# Shaping an antibody against a bacterial DNA repair lyase

An arginine sits on a loop between two cysteines, just past a run of acidic and polar residues. It marks our site on a bacterial DNA-(apurinic or apyrimidinic site) lyase, and the binder is an antibody Fv.

Target: MGPEPLSVDFTADYLHDALCGSKRSVKTALMDSRIVVGVGNIYANEALFHCGIAPQRPAGALSREEWKRVTESVIRVLQQAIRKGGTTLNDFRNGLGEPGFFQADLAVYDQEEQPCRRCGRPICRVVLQGRSTFYCPVCQK

Starting antibody: VH: QVQLQQPGSELVRPGASVKLSCKASGYDLIDIGIHWVKQRPGQGLEWIGNIYAEYGRINYNEKFKRKATLTVDTSSNTAYMELSSLTSEDSAVYFCTVLKGSYWGQGTSVTVSS VL: DVVMTQTPLSLPVSLGDQASISCRSSQSLLGKSGKTRLHWYLQKPGQSPKLLIYKVSNRFSGVPDRFSGSGSGTDFTLKISRVEAEDLGVYFCSQQRGRPPTFGGGTKLEIK

Modelled complex:
Amino acid sequence: MGPEPLSVDFTADYLHDALCGSKRSVKTALMDSRIVVGVGNIYANEALFHCGIAPQRPAGALSREEWKRVTESVIRVLQQAIRKGGTTLNDFRNGLGEPGFFQADLAVYDQEEQPCRRCGRPICRVVLQGRSTFYCPVCQK
Amino acid sequence: QVQLQQPGSELVRPGASVKLSCKASGYDLIDIGIHWVKQRPGQGLEWIGNIYAEYGRINYNEKFKRKATLTVDTSSNTAYMELSSLTSEDSAVYFCTVLKGSYWGQGTSVTVSS
Amino acid sequence: DVVMTQTPLSLPVSLGDQASISCRSSQSLLGKSGKTRLHWYLQKPGQSPKLLIYKVSNRFSGVPDRFSGSGSGTDFTLKISRVEAEDLGVYFCSQQRGRPPTFGGGTKLEIK
């Protein structure tokens, strides 16, 4: 089992080293509990939007600087989800930490065809490893 | 938990401008989109636009693009909508709303009268 | 703009009746992956609108299970299985697939 994202062990250096040479998409890697525990589909999508990383990128192709952005974004997204009442810390620890409410202010998840809140480009949907993946094709590279 | 505070009414003259406020508590407006909606008696609801303060992105309904100007003051956690060149057609209740309509202000009744 | 047409405009009922409100859109609201951004709001007298049903059939938090939504494409229905006094007011449908988002003209649910 990998570290919890709100722990001191969840770092850019850890992710870079753990995923060196991996051909898996960064989005799929973030959802692997052997890499990091408790990042569900909604939060993986949201985190990659906020840090500007395309979900399809091979995880092994990300630089340490890009992993720093990803790490910070994952932490921010989960902390905001807990603070806004969509998820409790206990739900997060149990792997239930995805918002179940329409009212969650999600930037990309379930926003296919809606304008990107950053640039206005329609949000795209693709399927990665059997899961819906949402992203802005302009803001995420 | 989230509260959106709007003044109850504004009385204004034709041709003037008015700046309507929507003060938020419970959420930081920098972190969420805020929407404005117009309601005239008997004419239902019209979406005016929204603003994402974090990115400076503002989206307007084309009908209101030359009527409304949306801003957010993040230091006071207050959203504003300025309505310009007022006519009697601008007399309405104006709501702010966040979180996809989960929370609404009480609305400001604007009356344009000579 | 997507035009949303509600019927009836006024729906008089007795308490305990079933109520049914129709909403029709001028264009299909079916999204690319099958999602339909059709929502229902209730505005009680003197109040702001409140979210009731989102994405056709999902009840918002705190909404009683006597409310149900259905439909697809261009035709949508809100049903109340047993009307209570707290259900009275004006119901609006809204679409958020087309830009701008638009609302139906409203249906006033009132006592006979």
């Amino acid at each position: 089992m990998g570290p919890e994202p709100l722990s001191v062990d969840f770092t850019a250096d850890y992710l870079h080293d753990a995923l060196c040479g991996s051909k898996r998409s960064v989005k799929t890697a973030l959802m692997d509990s052997r890499i990091v525990v408790g990042v569900g589909n909604i939060y993986a999508n949201e985190a990659l939007f906020h840090c500007g990383i395309a979900p399809q990128r091979p995880a092994g192709a990300l630089s340490r600087e890009e992993w720093k952005r990803v790490t910070e974004s994952v932490i921010r997204v989960l902390q905001q989800a807990i603070r806004k009442g969509g998820t409790t810390l206990n739900d997060f620890r149990n792997g239930l930490g995805e918002p179940g409410f329409f009212q969650a202010d999600l930037a990309v998840y379930d926003q296919e065809e809606q304008p990107c809140r950053r640039c206005g480009r329609p949000i795209c949907r693709v399927v990665l490893q059997g899961r819906s993946t949402f992203y802005c094709p302009v803001c995420q590279k | 938990q989230v509260q959106l505070q709007q003044p109850g009414s504004e009385l204004v003259r034709p041709g003037a401008s008015v700046k309507l406020s929507c003060k938020a508590s419970g959420y930081d407006l920098i972190d969420i989109g805020i929407h404005w909606v117009k309601q005239r008696p008997g004419q239902g609801l019209e979406w005016i636009g929204n603003i994402y303060a974090e990115y400076g992105r503002i989206n307007y309904n084309e009908k209101f693009k030359r009527k409304a100007t949306l801003t957010v003051d993040t230091s006071s956690n207050t959203a504003y909508m300025e309505l310009s060149s007022l006519t009697s057609e601008d007399s309405a209740v104006y709501f702010c709303t966040v979180l996809k309509g989960s929370y609404w202000g009480q609305g400001t009744s604007v009356t344009v009268s000579s | 703009d997507v035009v949303m047409t509600q019927t009836p405009l006024s729906l008089p009922v007795s308490l305990g009746d079933q109520a049914s409100i129709s909403c029709r859109s001028s264009q299909s609201l079916l999204g690319k992956s099958g999602k339909t951004r059709l929502h229902w709001y209730l505005q009680k007298p003197g109040q702001s609108p409140k979210l009731l049903i989102y994405k056709v059939s999902n009840r918002f938090s705190g909404v009683p299970d006597r409310f149900s939504g259905s439909g697809s494409g261009t035709d949508f229905t809100l049903k109340i299985s047993r009307v209570e006094a707290e259900d009275l007011g004006v119901y609006f449908c809204s679409q958020q697939r087309g830009r701008p988002p638009t609302f139906g003209g409203g249906t006033k649910l009132e006592i006979k």

Every structure and binding outcome here comes from computation, with nothing measured in the lab. Numbering runs sequentially along each chain, not by an antibody scheme. Antibody residues are labelled heavy-chain or light-chain, and unlabelled residues belong to the target.

That arginine is R117, initially flanked by heavy-chain Y52, Y55 and R57. Light-chain CDR-L1 meets the stretch from D110 to Q114. The starting antibody is our first running best.

## Step 1: heavy-chain Y55R, light-chain Y54F

Against the target, the heavy-chain Y55R, light-chain Y54F form is predicted to perform far worse than the running best. Heavy-chain Y55 hydrogen-bonds to H50 and lies against R117 and R118. Arginine loses all that and brings positive charge near R118, a likely penalty. Light-chain F54 keeps F102 and adds P99.

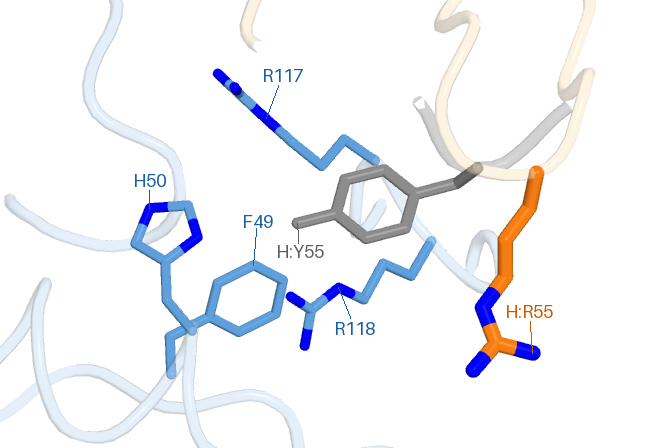
Heavy-chain Y55R near H50, R117 and R118, with the old side chain gray, the new one orange and target residues blue. Dashes in these pictures mark polar contacts in a single prediction; the text follows the consensus of the predictions, so the two can differ.

## Step 2: heavy-chain Y52Q, light-chain S33A

When heavy-chain Y52Q and light-chain S33A are applied, predicted binding weakens sharply. One removes a ring resting on R117, the other a hydroxyl bonded to E112. The variant has no reliable placement, so its contacts cannot tell us which matters more.

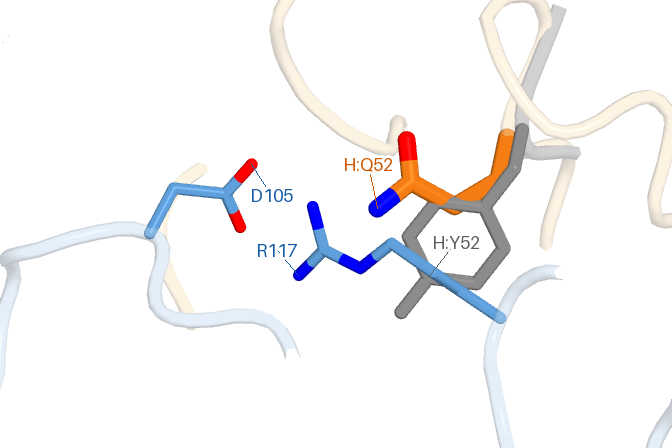
Heavy-chain Y52Q, overlaid on the earlier pose, with D105 and R117.

## Step 3: heavy-chain D31F/L99G, light-chain R99T

What heavy-chain D31F/L99G with light-chain R99T does, basically, is boost predicted binding. Heavy-chain F31 trades a salt bridge with R83 for packing on helical R76 and Q80, whose long side chains can support a ring. Heavy-chain G99 gives up packing on D105, and light-chain T99 lets go of P115. No substitution can claim the gain alone, and all three enter the running best.

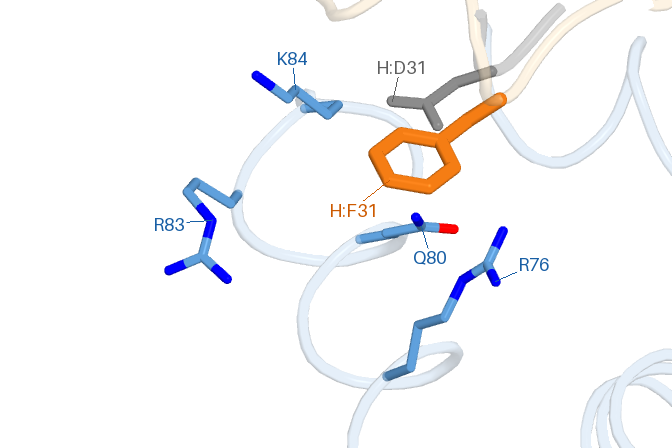
Heavy-chain D31F with R76, Q80, R83 and K84.

## Step 4: heavy-chain E54A/Y55L

The heavy-chain E54A/Y55L form fares far worse than the running best in the prediction. Alanine cannot keep heavy-chain E54's salt bridge to R76, and leucine lacks the flat face that covers F49, R117 and R118. No convincing pose emerges.

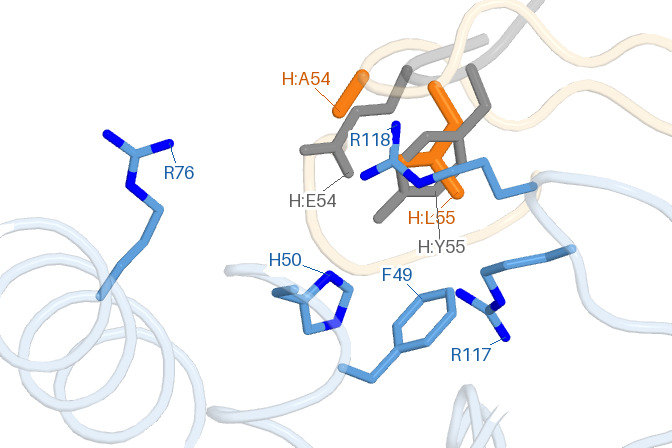
Heavy-chain E54A/Y55L with F49, H50, R76, R117 and R118.

## Step 5: heavy-chain Y52D/G99L, light-chain R97H

With heavy-chain Y52D/G99L and light-chain R97H, binding is expected to weaken greatly. Heavy-chain D52 gains a salt bridge to R117, but light-chain H97 loses one to E113. The restored leucine contacts A104 and D105, while heavy-chain V2, I32 and V98 all lose F101. Its bulk may disturb that hydrophobic cluster.

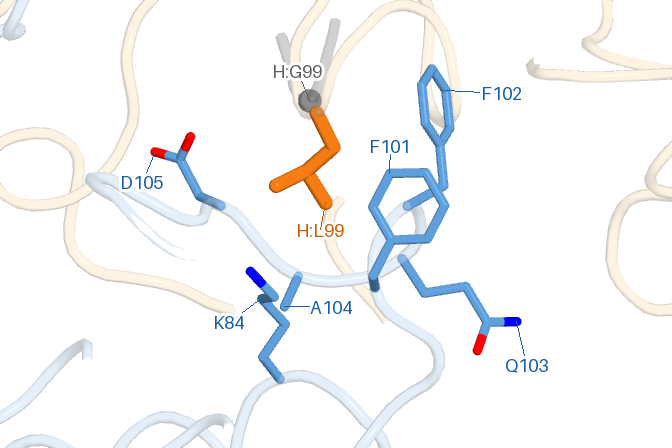
Heavy-chain G99L with F101, A104 and D105.

## Step 6: heavy-chain Y55N, light-chain Y54N

Heavy-chain Y55N with light-chain Y54N reduces predicted binding. Heavy-chain N55 swaps broad ring packing for a hydrogen bond to the R118 backbone, and heavy-chain E54 switches from R76 to R118. Light-chain N54 drops P99. Arginine, leucine and asparagine have now each replaced heavy-chain Y55 in losing variants, suggesting the ring matters, though none was tried alone.

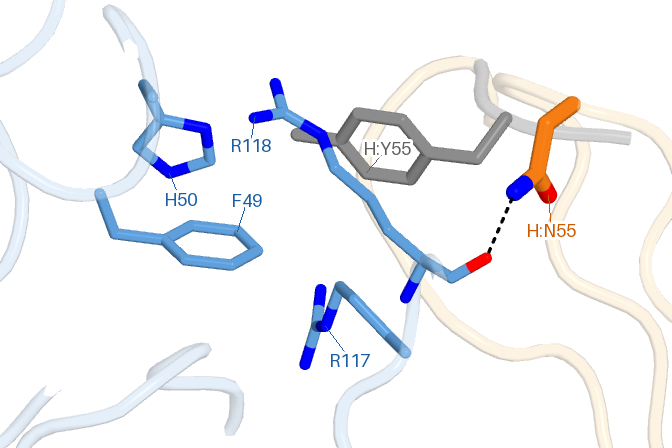
Heavy-chain Y55N with F49, H50, R117 and R118.

## Step 7: heavy-chain R57W/V98W

The heavy-chain R57W/V98W form is modelled to bind far worse than the running best. Heavy-chain W57 still lies along the R117 loop but lacks arginine's hydrogen bond to the C119 backbone. Heavy-chain W98 bonds to D105 instead of packing on F101, which heavy-chain I32 also loses. Again, added bulk may disrupt the fit around F101.

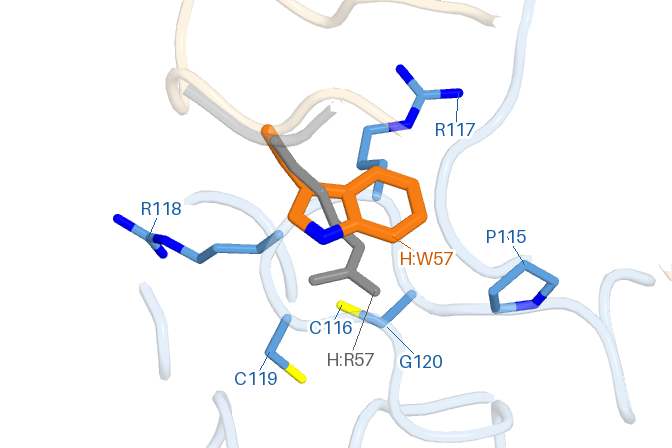
Heavy-chain R57W beside the stretch from P115 to G120.

## Step 8: light-chain Y54R/S61T

When light-chain Y54R/S61T is applied, binding should strengthen, according to the model. Neither new residue does much directly: light-chain R54 leaves P99 and only grazes A104, while light-chain T61 has no lasting contact. The gain may be indirect, since heavy-chain K100 now forms a salt bridge with D105 and bonds to the L106 backbone, despite nearing positive R117. Both substitutions join the running best.

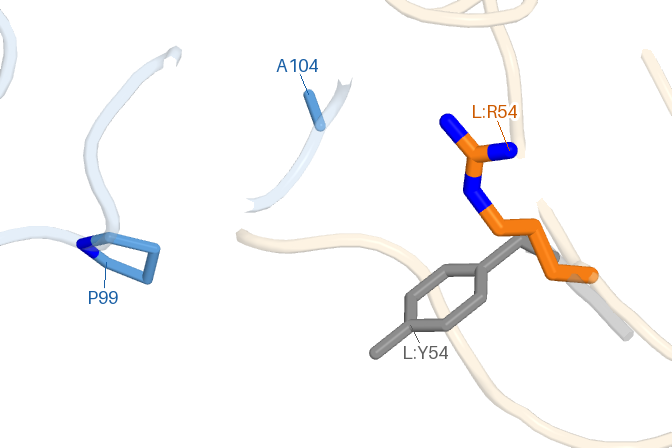
Light-chain Y54R with P99 and A104.

## Step 9: heavy-chain G33V/G99R, light-chain R37G

Heavy-chain G33V/G99R with light-chain R37G cuts predicted binding steeply and leaves the pose uncertain. Both heavy-chain glycines sit near D105, where larger residues may not fit. Meanwhile, light-chain R37G removes hydrogen bonds to the D110 and E112 backbone and packing on Q111 and Q114.

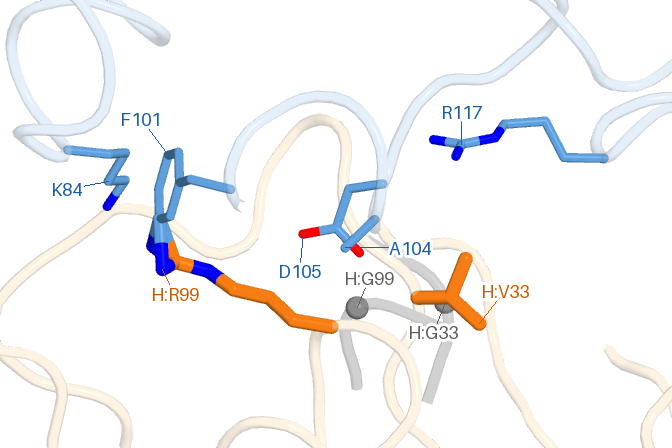
Heavy-chain G33V/G99R with F101, A104, D105 and R117.

## Step 10: heavy-chain Y27N/S102L

The heavy-chain Y27N/S102L form is predicted to perform on a par with the running best. Heavy-chain N27 only brushes K84 and F101, where tyrosine packs, but heavy-chain L102 adds packing on F101 and A104. Heavy-chain K100 loses its bonds to D105 and L106. Gains and losses may cancel, and the running best stays.

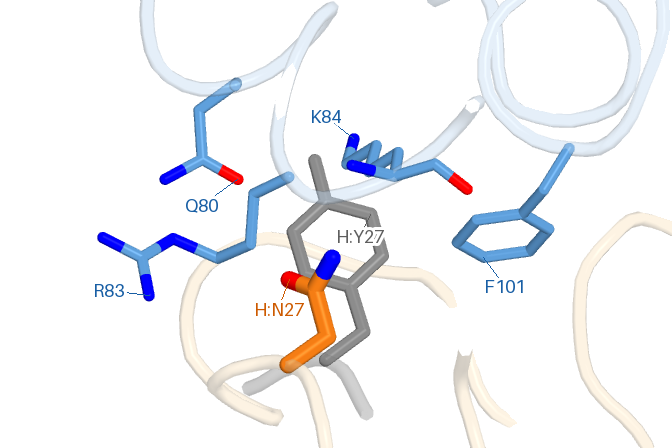
Heavy-chain Y27N with Q80, R83, K84 and F101.

## Step 11: heavy-chain K100F, light-chain S33K/R37K

With heavy-chain K100F and light-chain S33K/R37K, computed binding weakens a great deal. Heavy-chain F100 rests on A104 and cannot pair with D105. Light-chain K33 abandons E112 and approaches the like-charged R125. Light-chain K37 bonds only to Q111, suggesting that charge alone cannot replace arginine's forked, multi-donor tip.

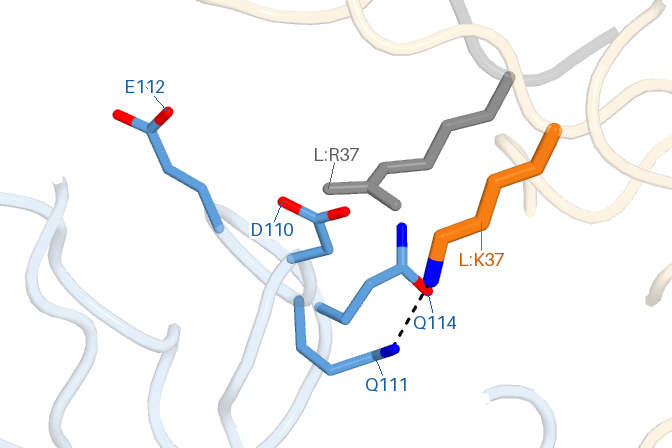
Light-chain R37K with D110, Q111, E112 and Q114.

## Step 12: heavy-chain I32G/R57D

What heavy-chain I32G/R57D does is sharply reduce predicted binding, with no dependable pose. Glycine removes the side chain against F101 and D105. Aspartate might seem suited to an arginine-rich loop, but like tryptophan it cannot copy heavy-chain R57's long, flexible reach to the C119 backbone.

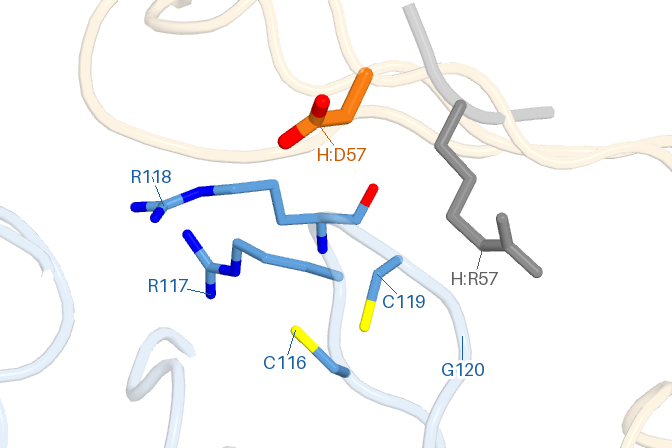
Heavy-chain R57D beside the stretch from C116 to G120.

## Step 13: heavy-chain D28Q/Y52W

The heavy-chain D28Q/Y52W form comes out worse than the running best in the model. Heavy-chain W52 still rests on R117, and heavy-chain Q28 loses only a glancing touch with K84. The contacts do not explain the decline.

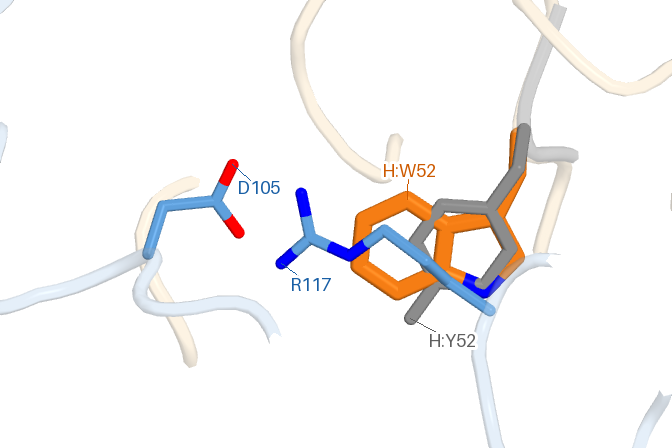
Heavy-chain Y52W with D105 and R117.

## Step 14: heavy-chain G33A/Y103F, light-chain S33N

When heavy-chain G33A/Y103F and light-chain S33N are applied, predicted binding weakens greatly. Locally, little changes: heavy-chain A33 skims D105 and R117, heavy-chain F103 keeps F101, and light-chain N33 still bonds to E112. The cost may lie nearby, as heavy-chain K100 loses its D105 salt bridge and light-chain R37 loses Q111.

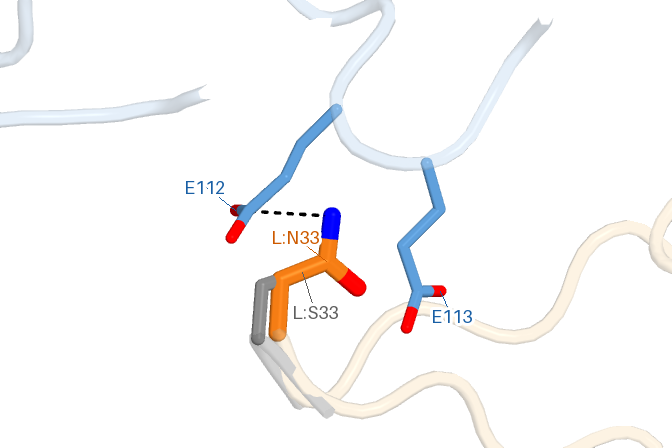
Light-chain S33N with E112 and E113.

## Step 15: light-chain K32H/R37Q/R54K

Light-chain K32H/R37Q/R54K lowers predicted binding. Light-chain H32 adds a hydrogen bond to E113, and light-chain K54 makes no steady contact. The likeliest cost is light-chain Q37, which, like glycine and lysine, fails to reproduce arginine's backbone bonds to D110 and E112.

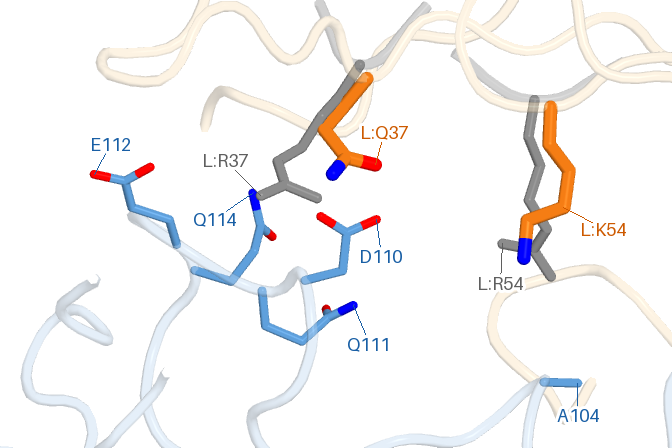
Light-chain R37Q/R54K with A104, D110, Q111, E112 and Q114.

## The resulting design

The overall best comes from step 8, carrying heavy-chain D31F/L99G and light-chain Y54R/S61T/R99T. It is predicted to bind better than the start, with a confidently modelled interface.

Final antibody: VH: QVQLQQPGSELVRPGASVKLSCKASGYDLIFIGIHWVKQRPGQGLEWIGNIYAEYGRINYNEKFKRKATLTVDTSSNTAYMELSSLTSEDSAVYFCTVGKGSYWGQGTSVTVSS VL: DVVMTQTPLSLPVSLGDQASISCRSSQSLLGKSGKTRLHWYLQKPGQSPKLLIRKVSNRFTGVPDRFSGSGSGTDFTLKISRVEAEDLGVYFCSQQRGTPPTFGGGTKLEIK

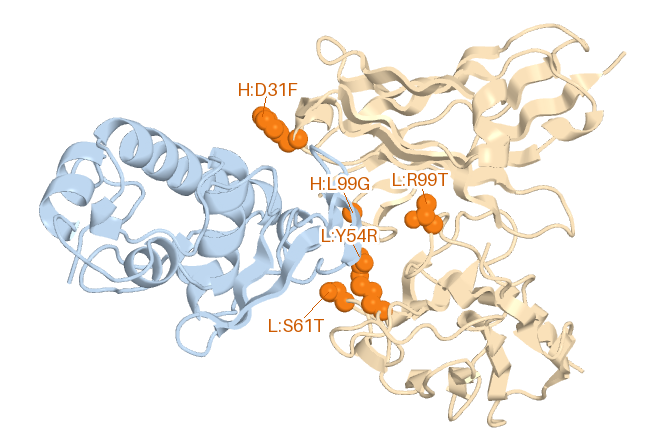
The whole complex, target pale blue and antibody pale orange, with side chains that differ from the start as orange spheres.

## What this target wants

Substitutions always came in groups, so single-position preferences are inferences. Along R117 to C119, the predictions favor tyrosines at heavy-chain 52 and 55 and arginine at heavy-chain 57. At R76, they favor heavy-chain E54's negative charge and heavy-chain F31's ring.

Around F101, they favor close hydrophobic packing from heavy-chain V2, I32, V98 and Y103, with glycines at heavy-chain 33 and 99 and heavy-chain K100 reaching D105. From D110 to Q114, they favor hydrogen-bond donors and positive charge: light-chain R37 above all, supported by light-chain K32, S33, K35 and K55.

The predictions argue against crowding F101 and D105, placing new positive side chains beside R118 or R125, and giving up the arginines that grip the target's backbone.